The target was a repressor protein from Enterobacterales, or possibly one domain of it. The antibody Fv was modelled against a mostly helical site, bordered by loops and the target's N-terminus.

Target sequence: MNMSEKIRAIRKAEGLTQVKFCEISGLALSTLKNYEGGHAEPGLQAILQLTKSQRFEKYTLWLMTDKTAPESGQIAPGCAHSGQGSKDSGLSERNVG

Starting Fv: VH: QVQLVQSGAEVKKPGASVKVSCKASGYTFTNYYIHWVRQAPGQGLEWMGRIYTGQGITKYAPRLQDRVTMTRDTSTSTVYMELSSLRSEDTAVYYCARDDDTDISPAYWGQGTTVTVSS VL: DVVMTQSPLSLPVTLGQPASISCKSSQSVVDSVGITYLNWFQQRPGQSPRRLIYELSNRDSGVPDRFSGSGSGTDFTLKISRVEAEDVGVYYCMQSRHTPFTFGQGTRLEIK

Folding the sequences together gives this model.
């Protein structure tokens, strides 16, 4: 999974529009549109803007290593869950990320 | 309110070019993609390409890439689609359409521009 | 190019009854994180297309909840739980995973 896809996954998991994601992370909307449109990949400064954000710092380990440490508050964006598990139906409600 | 208002109908002869305009209002023009989609009479929809209006970066359908050019003018908030070397099978309604804040697919559509190519 | 194949191409439905439209893609339209880039559009007679559903199952604002999208892999379905008179028109699926973006050939829904 490339870095642009990881950033999009975080935005979807947080339930954020591109505009709101940019307001929280400090990224410019044009920059995010270029990432999600496949015209550019995030550089180090874009990644630092995300990981320094209090809202998104919980994804830092996964962004950089694909690993998680949930007991330390480091997670991947998931379709997860709610305390119960994975029985989401189909793809509909849980896709909102 | 997002609005896309397109230029009027055109009648052209084979071999000519057509340039259709799409004037945007109600949003920040440079933050969104504009797609062009056409529909021949009685037929389905064909995606022609898109332009990112912030930087003018384009992606064209390979079938059309040698004949289509998409440009924008940020001072007038207007996108243009030019199709050259027209043939009778280019007769269609041409739509511009904008993405939204969540998905790249075309969400807000202009009213369409009829281009007729006939001798 | 990804070929999108709809069936049926013509769908007469009795008012108030359900309708179902199938769409199949010639290759996967799912990305590496599991998002399915399958969209549905409605075109009422004489009007521009309108997006109904994006990313498989998300309804656009203002789209009634009687419309639902579902599917997996390469097989997708648009369902209308109770057809109303204003639902008359042509419905298109479209994939937005791979350029060029491609539409199905359309399904004409009519009230019989």
């Amino acid at each position: 999974m490339n870095m642009s896809e990881k950033i999009r996954a975080i935005r979807k998991a947080e339930g954020l529009t591109q505009v709101k994601f940019c307001e929280i992370s400090g990224l410019a909307l044009s920059t995010l549109k270029n990432y999600e449109g496949g015209h550019a990949e995030p550089g180090l400064q874009a990644i630092l803007q995300l990981t320094k954000s209090q809202r998104f710092e919980k994804y830092t380990l996964w962004l950089m290593t694909d690993k998680t440490a949930p007991e330390s508050g480091q997670i991947a964006p998931g379709c997860a869950h709610s305390g119960q598990g994975s029985k989401d139906s189909g793809l509909s409600e849980r896709n909102v990320g | 309110q997002v609005q896309l208002v397109q230029s009027g109908a055109e009648v052209k002869k084979p071999g000519a070019s057509v340039k259709v305009s799409c004037k945007a209002s109600g949003y920040t023009f440079t933050n969104y993609y504009i797609h062009w989609v056409r529909q021949a009479p009685g037929q389905g929809l064909e995606w022609m390409g898109r332009i990112y209006t912030g930087q003018g970066i384009t992606k064209y359908a390979p079938r059309l890439q040698d004949r289509v050019t998409m440009t924008r003018d940020t001072s007038t908030s207007t996108v243009y689609m030019e199709l050259s070397s027209l043939r009778s099978e280019d007769t269609a309604v041409y739509y511009c359409a904008r993405d939204d804040d969540t998905d790249i697919s075309p969400a807000y559509w202009g009213q369409g521009t009829t281009v007729t190519v006939s001798s | 190019d990804v070929v999108m194949t709809q069936s049926p191409l013509s769908l007469p439905v009795t008012l108030g009854q359900p309708a179902s439209i199938s769409c199949k893609s010639s290759q996967s339209v799912v990305d590496s994180v599991g998002i399915t880039y399958l969209n549905w559009f409605q075109q009422r007679p004489g009007q521009s297309p309108r997006r109904l559903i994006y990313e498989l199952s998300n309804r656009d604002s203002g789209v009634p909840d009687r419309f639902s999208g579902s599917g997996s892999g390469t097989d997708f379905t648009l369902k209308i739980s109770r057809v109303e008179a204003e639902d008359v028109g042509v419905y298109y699926c479209m994939q937005s995973r791979h350029t060029p973006f491609t539409f199905g050939q359309g399904t004409r829904l009519e009230i019989k």

All structures and changes in binding described here were predicted by computation, and none was measured. Numbering runs sequentially along each chain, not by an antibody scheme. Antibody residues are labelled heavy-chain or light-chain, and unlabelled ones belong to the target. Each variant was built on and compared with the template, meaning the best design up to that point.

## Variant 1

Heavy-chain N31W and D101T were combined with light-chain S57H. The asparagine had rested on L29, the aspartate had made a backbone-to-backbone hydrogen bond with Q18, and the serine had no regular partner. Predicted binding was weaker. The complex could not be modelled reliably, which left the cause open.

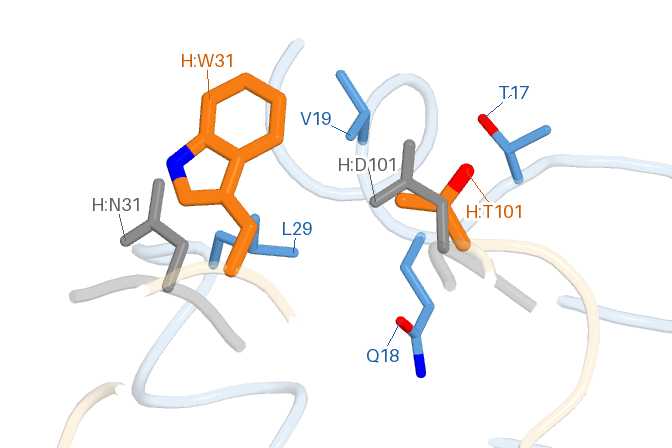
Heavy-chain D101T and N31W near T17, Q18, V19 and L29, with old side chains gray, new ones orange and target residues blue. These views use one predicted model apiece and draw its polar contacts as dashes; the discussion ignores those that don't recur across predictions.

## Variant 2

Heavy-chain D100E lengthened a CDR-H3 residue whose backbone hydrogen-bonded to K33. It scored below the template and gave no dependable structure. Since the charge was unchanged, the shorter aspartate may have suited the loop's shape better.

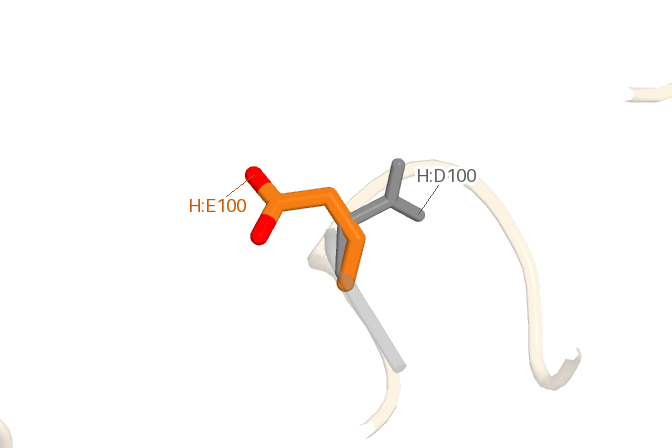
Heavy-chain D100E, with no target residue near enough to draw.

## Variant 3

Heavy-chain Y33V replaced a tyrosine that lay against K33 and H39 and hydrogen-bonded to both, while light-chain E55M replaced a glutamate salt-bridged to R8 and K12. The pair was expected to reduce affinity sharply. No clear binding mode emerged, but valine lacks the ring and hydroxyl, methionine lacks the charge, and either loss could have mattered.

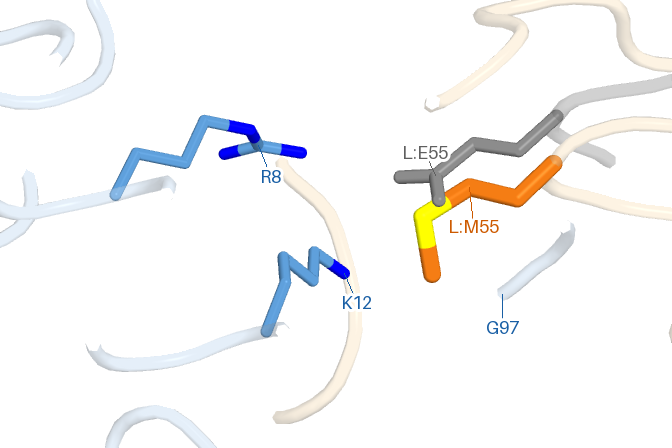
Light-chain E55M with target R8, K12 and G97.

## Variant 4

Heavy-chain Y32W, D99E and D101S altered, respectively, residues that packed against K33, formed a salt bridge with it, and bonded to the Q18 backbone. This variant scored far below the template. Its placement was uncertain, so crowding of K33 by two larger side chains was only one possible explanation.

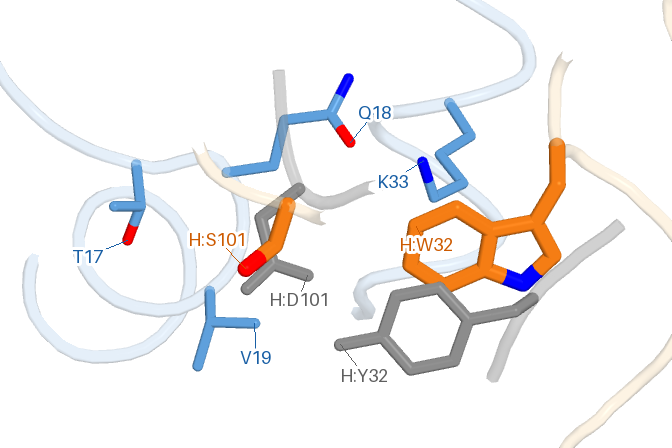
Heavy-chain D101S and Y32W with target T17, Q18, V19 and K33.

## Variant 5

Heavy-chain I57L swapped the CDR-H2 residue resting on H39 for its isomer. Predicted binding was about the same, and the template stayed. Leucine still touched H39, suggesting that either aliphatic shape would serve. The antibody shifted, adding packing at G37 and K12 but losing the hydrogen bond from light-chain S32 to E5.

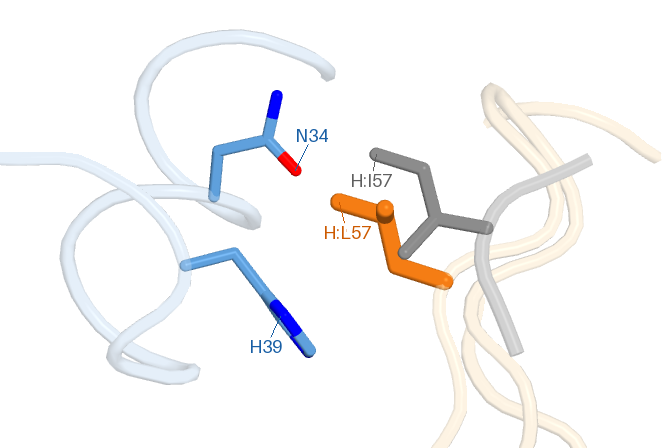
Heavy-chain I57L with target N34 and H39.

## Variant 6

Light-chain S57H was tried alone, at a CDR-L2 position with no consistent contact. It scored about level with the template and was not kept. In a shifted pose, histidine reached H81 and hydrogen-bonded to the S82 backbone, apparently without net benefit. That made the heavy-chain replacements the likelier problem in variant 1.

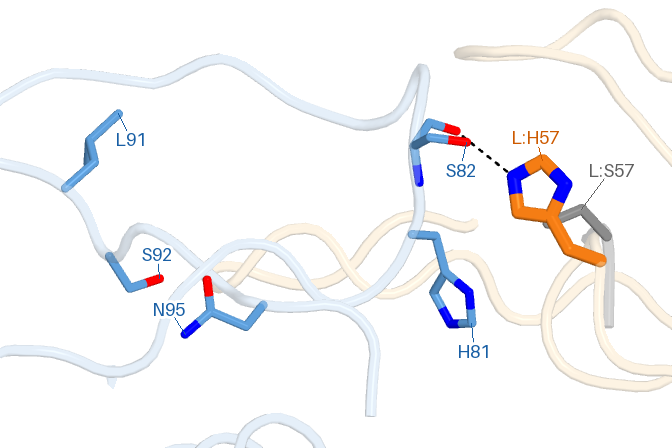
Light-chain S57H with target H81, S82, L91, S92 and N95.

## Variant 7

Heavy-chain Y52F and light-chain Y37F each removed a hydroxyl. The heavy-chain tyrosine had lain across S30, K33 and N34, while the light-chain one had packed against R8 and hydrogen-bonded to it. Predicted binding was much stronger, and this became the template.

Both rings kept their packing partners. The hydrogen bond to R8 disappeared, and heavy-chain R50 gained one to H39. Burying a hydroxyl means stripping away its water, and perhaps one or both had not repaid that cost. Neither replacement was tested alone, so the credit could not be divided.

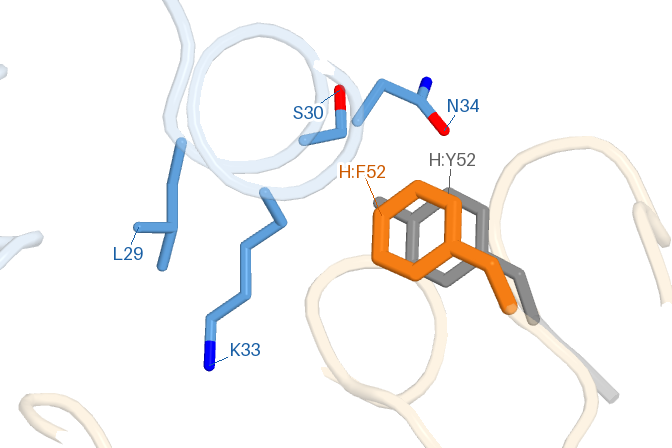
Heavy-chain Y52F with target L29, S30, K33 and N34.

## Variant 8

Light-chain I35Y put an aromatic ring in CDR-L1, where isoleucine had touched K12. It was expected to enhance affinity and was carried forward. Tyrosine kept the K12 contact and extended to A9 and A80. Covering these small nonpolar side chains probably outweighed the loss of a hydrogen bond between the heavy-chain T102 backbone and K12.

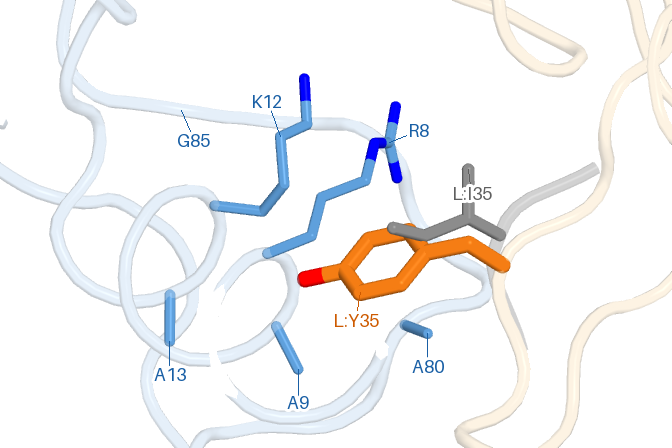
Light-chain I35Y with target R8, A9, K12, A13, A80 and G85.

## Variant 9

Light-chain Y54W enlarged a framework residue that only grazed K12, and light-chain N58Q lengthened one with no lasting contact. Together they scored below the template. Neither new side chain engaged the target, and the antibody moved. Light-chain D31 took over a salt bridge to R8 from heavy-chain D103, while light-chain Y35 left A9 and A80 for R8. The penalty therefore seemed indirect.

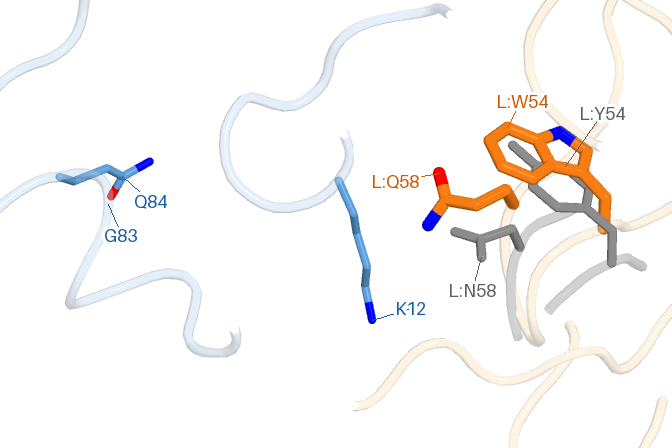
Light-chain N58Q and Y54W with target K12, G83 and Q84.

## Variant 10

Heavy-chain Y33L came with light-chain S32E and N58Y. The original tyrosine had contacted K33 and H39 and bonded to the K33 backbone. The serine had touched M1 and hydrogen-bonded to E5, and the asparagine had no stable partner. Predicted binding was far weaker, with no trustworthy model of the complex. Losing the heavy-chain ring and placing an acid beside E5 were both plausible causes.

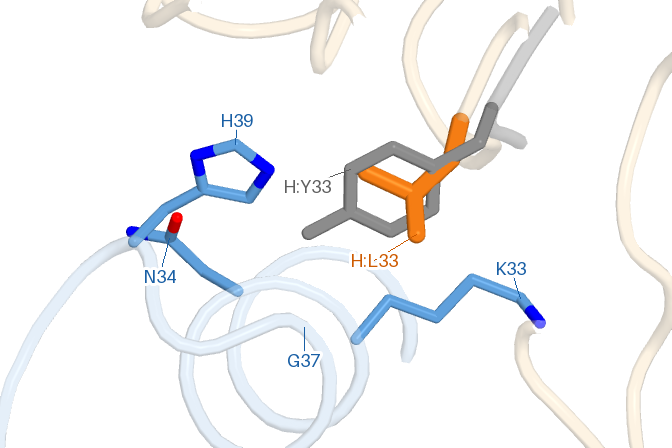
Heavy-chain Y33L with target K33, N34, G37 and H39.

## Variant 11

Heavy-chain N31I and I104E replaced an asparagine lying against L29 and an isoleucine that just brushed G37. They were expected to hurt binding badly. The predicted geometry was too uncertain to explain why, although the asparagine's polar group or the isoleucine's hydrophobic bulk might have supported the loops.

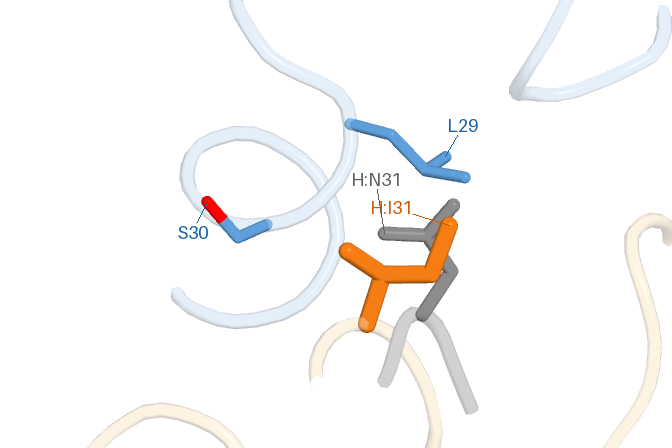
Heavy-chain N31I with target L29 and S30.

## Variant 12

Heavy-chain D101T was made alone, where aspartate bonded backbone to backbone with Q18 and leaned on V19. It scored below the template. Threonine preserved both contacts, so they did not explain the drop, though its branched side chain may have strained CDR-H3. Elsewhere, light-chain S32 lost touch with M1, and light-chain D31 no longer sat close to the similarly charged E5.

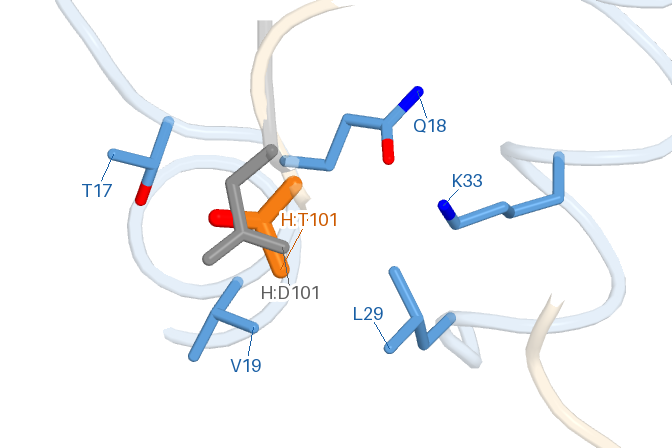
Heavy-chain D101T with target T17, Q18, V19, L29 and K33.

## Variant 13

Light-chain D31W, S32A and N58Y replaced the aspartate near E5, the serine that bonded to E5 and touched M1, and the unengaged asparagine. The combination was expected to reduce affinity greatly.

Tryptophan packed against E5 and R8 and hydrogen-bonded to E5, alanine kept only M1, and the new tyrosine reached N95. Light-chain R97 lost its salt bridge to E5, and light-chain Y35 traded A9 and A80 for a bond to the A13 backbone. The added contacts probably could not make up for the disrupted polar network around E5.

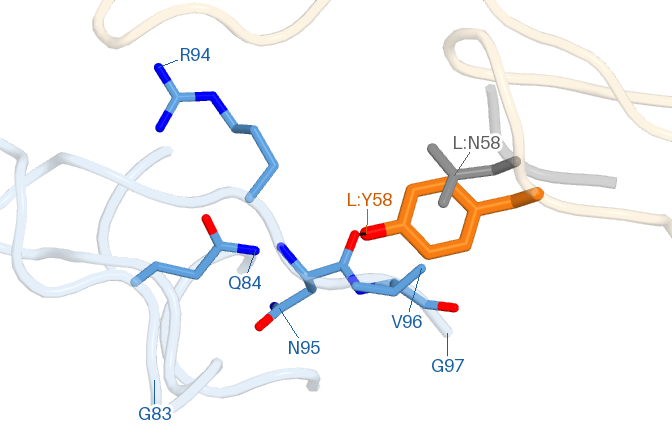
Light-chain N58Y with target G83, Q84, R94, N95, V96 and G97.

## Variant 14

Heavy-chain Q55D and D101G were joined by light-chain N58E. The glutamine had hydrogen-bonded to N34, the old aspartate had contacted Q18 and V19, and the asparagine still lacked a steady partner. This variant scored above the template and succeeded it.

Heavy-chain D55 settled against S30, glycine kept the Q18 backbone bond, and light-chain E58 made no consistent contact. Heavy-chain N31 gained contacts with V19 and K33, and heavy-chain F52 exchanged N34 for L29, while heavy-chain Y32 and Y33 lost packing on K33 and H39, respectively. Glycine may have let the loops seat more comfortably, but its contribution was not isolated.

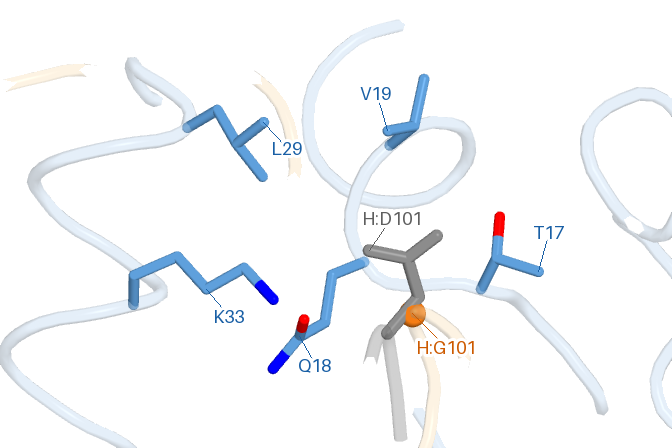
Heavy-chain D101G with target T17, Q18, V19, L29 and K33.

## Variant 15

Light-chain F37M exchanged the ring lying against R8 for a flexible side chain. Predicted binding was essentially unchanged, and the template was retained. Methionine still packed against R8, although light-chain Y35 lost contact with A80. Nonpolar packing seemed sufficient here, with or without a ring.

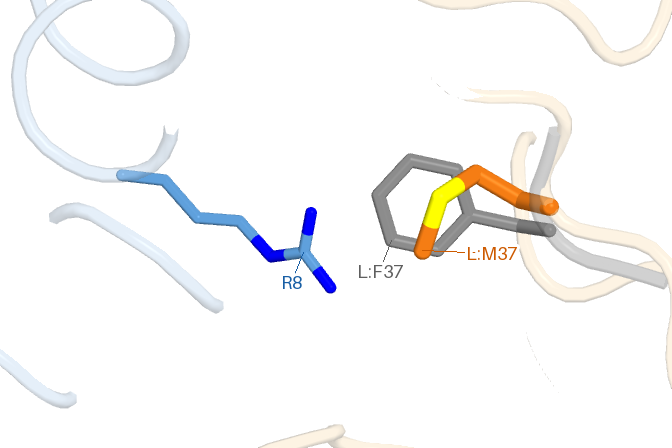
Light-chain F37M with target R8.

## What the predictions favored

The best design was variant 14, with predicted binding far stronger than that of the starting Fv. It carried heavy-chain Y52F, Q55D and D101G, plus light-chain I35Y, Y37F and N58E.

Final Fv: VH: QVQLVQSGAEVKKPGASVKVSCKASGYTFTNYYIHWVRQAPGQGLEWMGRIFTGDGITKYAPRLQDRVTMTRDTSTSTVYMELSSLRSEDTAVYYCARDDGTDISPAYWGQGTTVTVSS VL: DVVMTQSPLSLPVTLGQPASISCKSSQSVVDSVGYTFLNWFQQRPGQSPRRLIYELSERDSGVPDRFSGSGSGTDFTLKISRVEAEDVGVYYCMQSRHTPFTFGQGTRLEIK

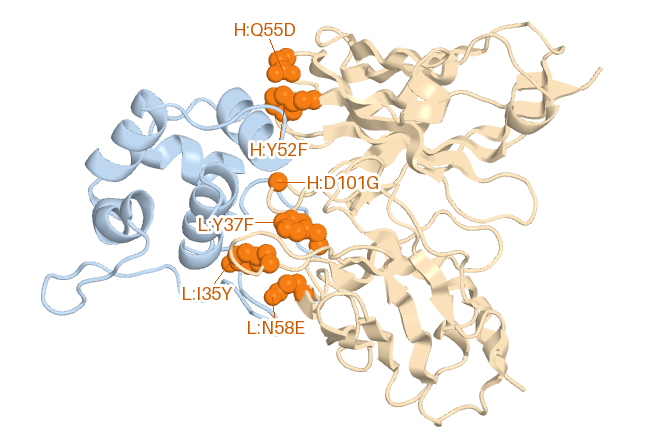
The whole final complex, with the target pale blue, the antibody pale orange and side chains that differ from the start as orange spheres.

On the target's N-terminal helix, the predictions favored complementary charges alongside nonpolar packing. Light-chain E55 paired with R8 and K12, heavy-chain D103 with R8, and light-chain R97 with E5, which also took hydrogen bonds from the small, polar light-chain S32. Light-chain V33 filled a patch including M1, A9 and W62. Tyrosine was preferred to isoleucine at light-chain 35, and either phenylalanine or methionine served at light-chain 37.

Around K33, the favored arrangement had aromatic rings at heavy-chain Y33 and F52, a short acid at heavy-chain D99, and a backbone hydrogen bond from heavy-chain N31. Heavy-chain R50 and an aliphatic residue at heavy-chain 57 met H39. Heavy-chain 101 bound Q18 through its backbone, so glycine was enough.

The predictions argued directly against glutamate at heavy-chain 100 and threonine at heavy-chain 101. Replacing heavy-chain N31 or Y33, or light-chain S32 or E55, also looked unfavorable, though that evidence came only from combined replacements. Extra contacts toward the target's C-terminal end, from light-chain 57 or 58, brought no evident predicted gain.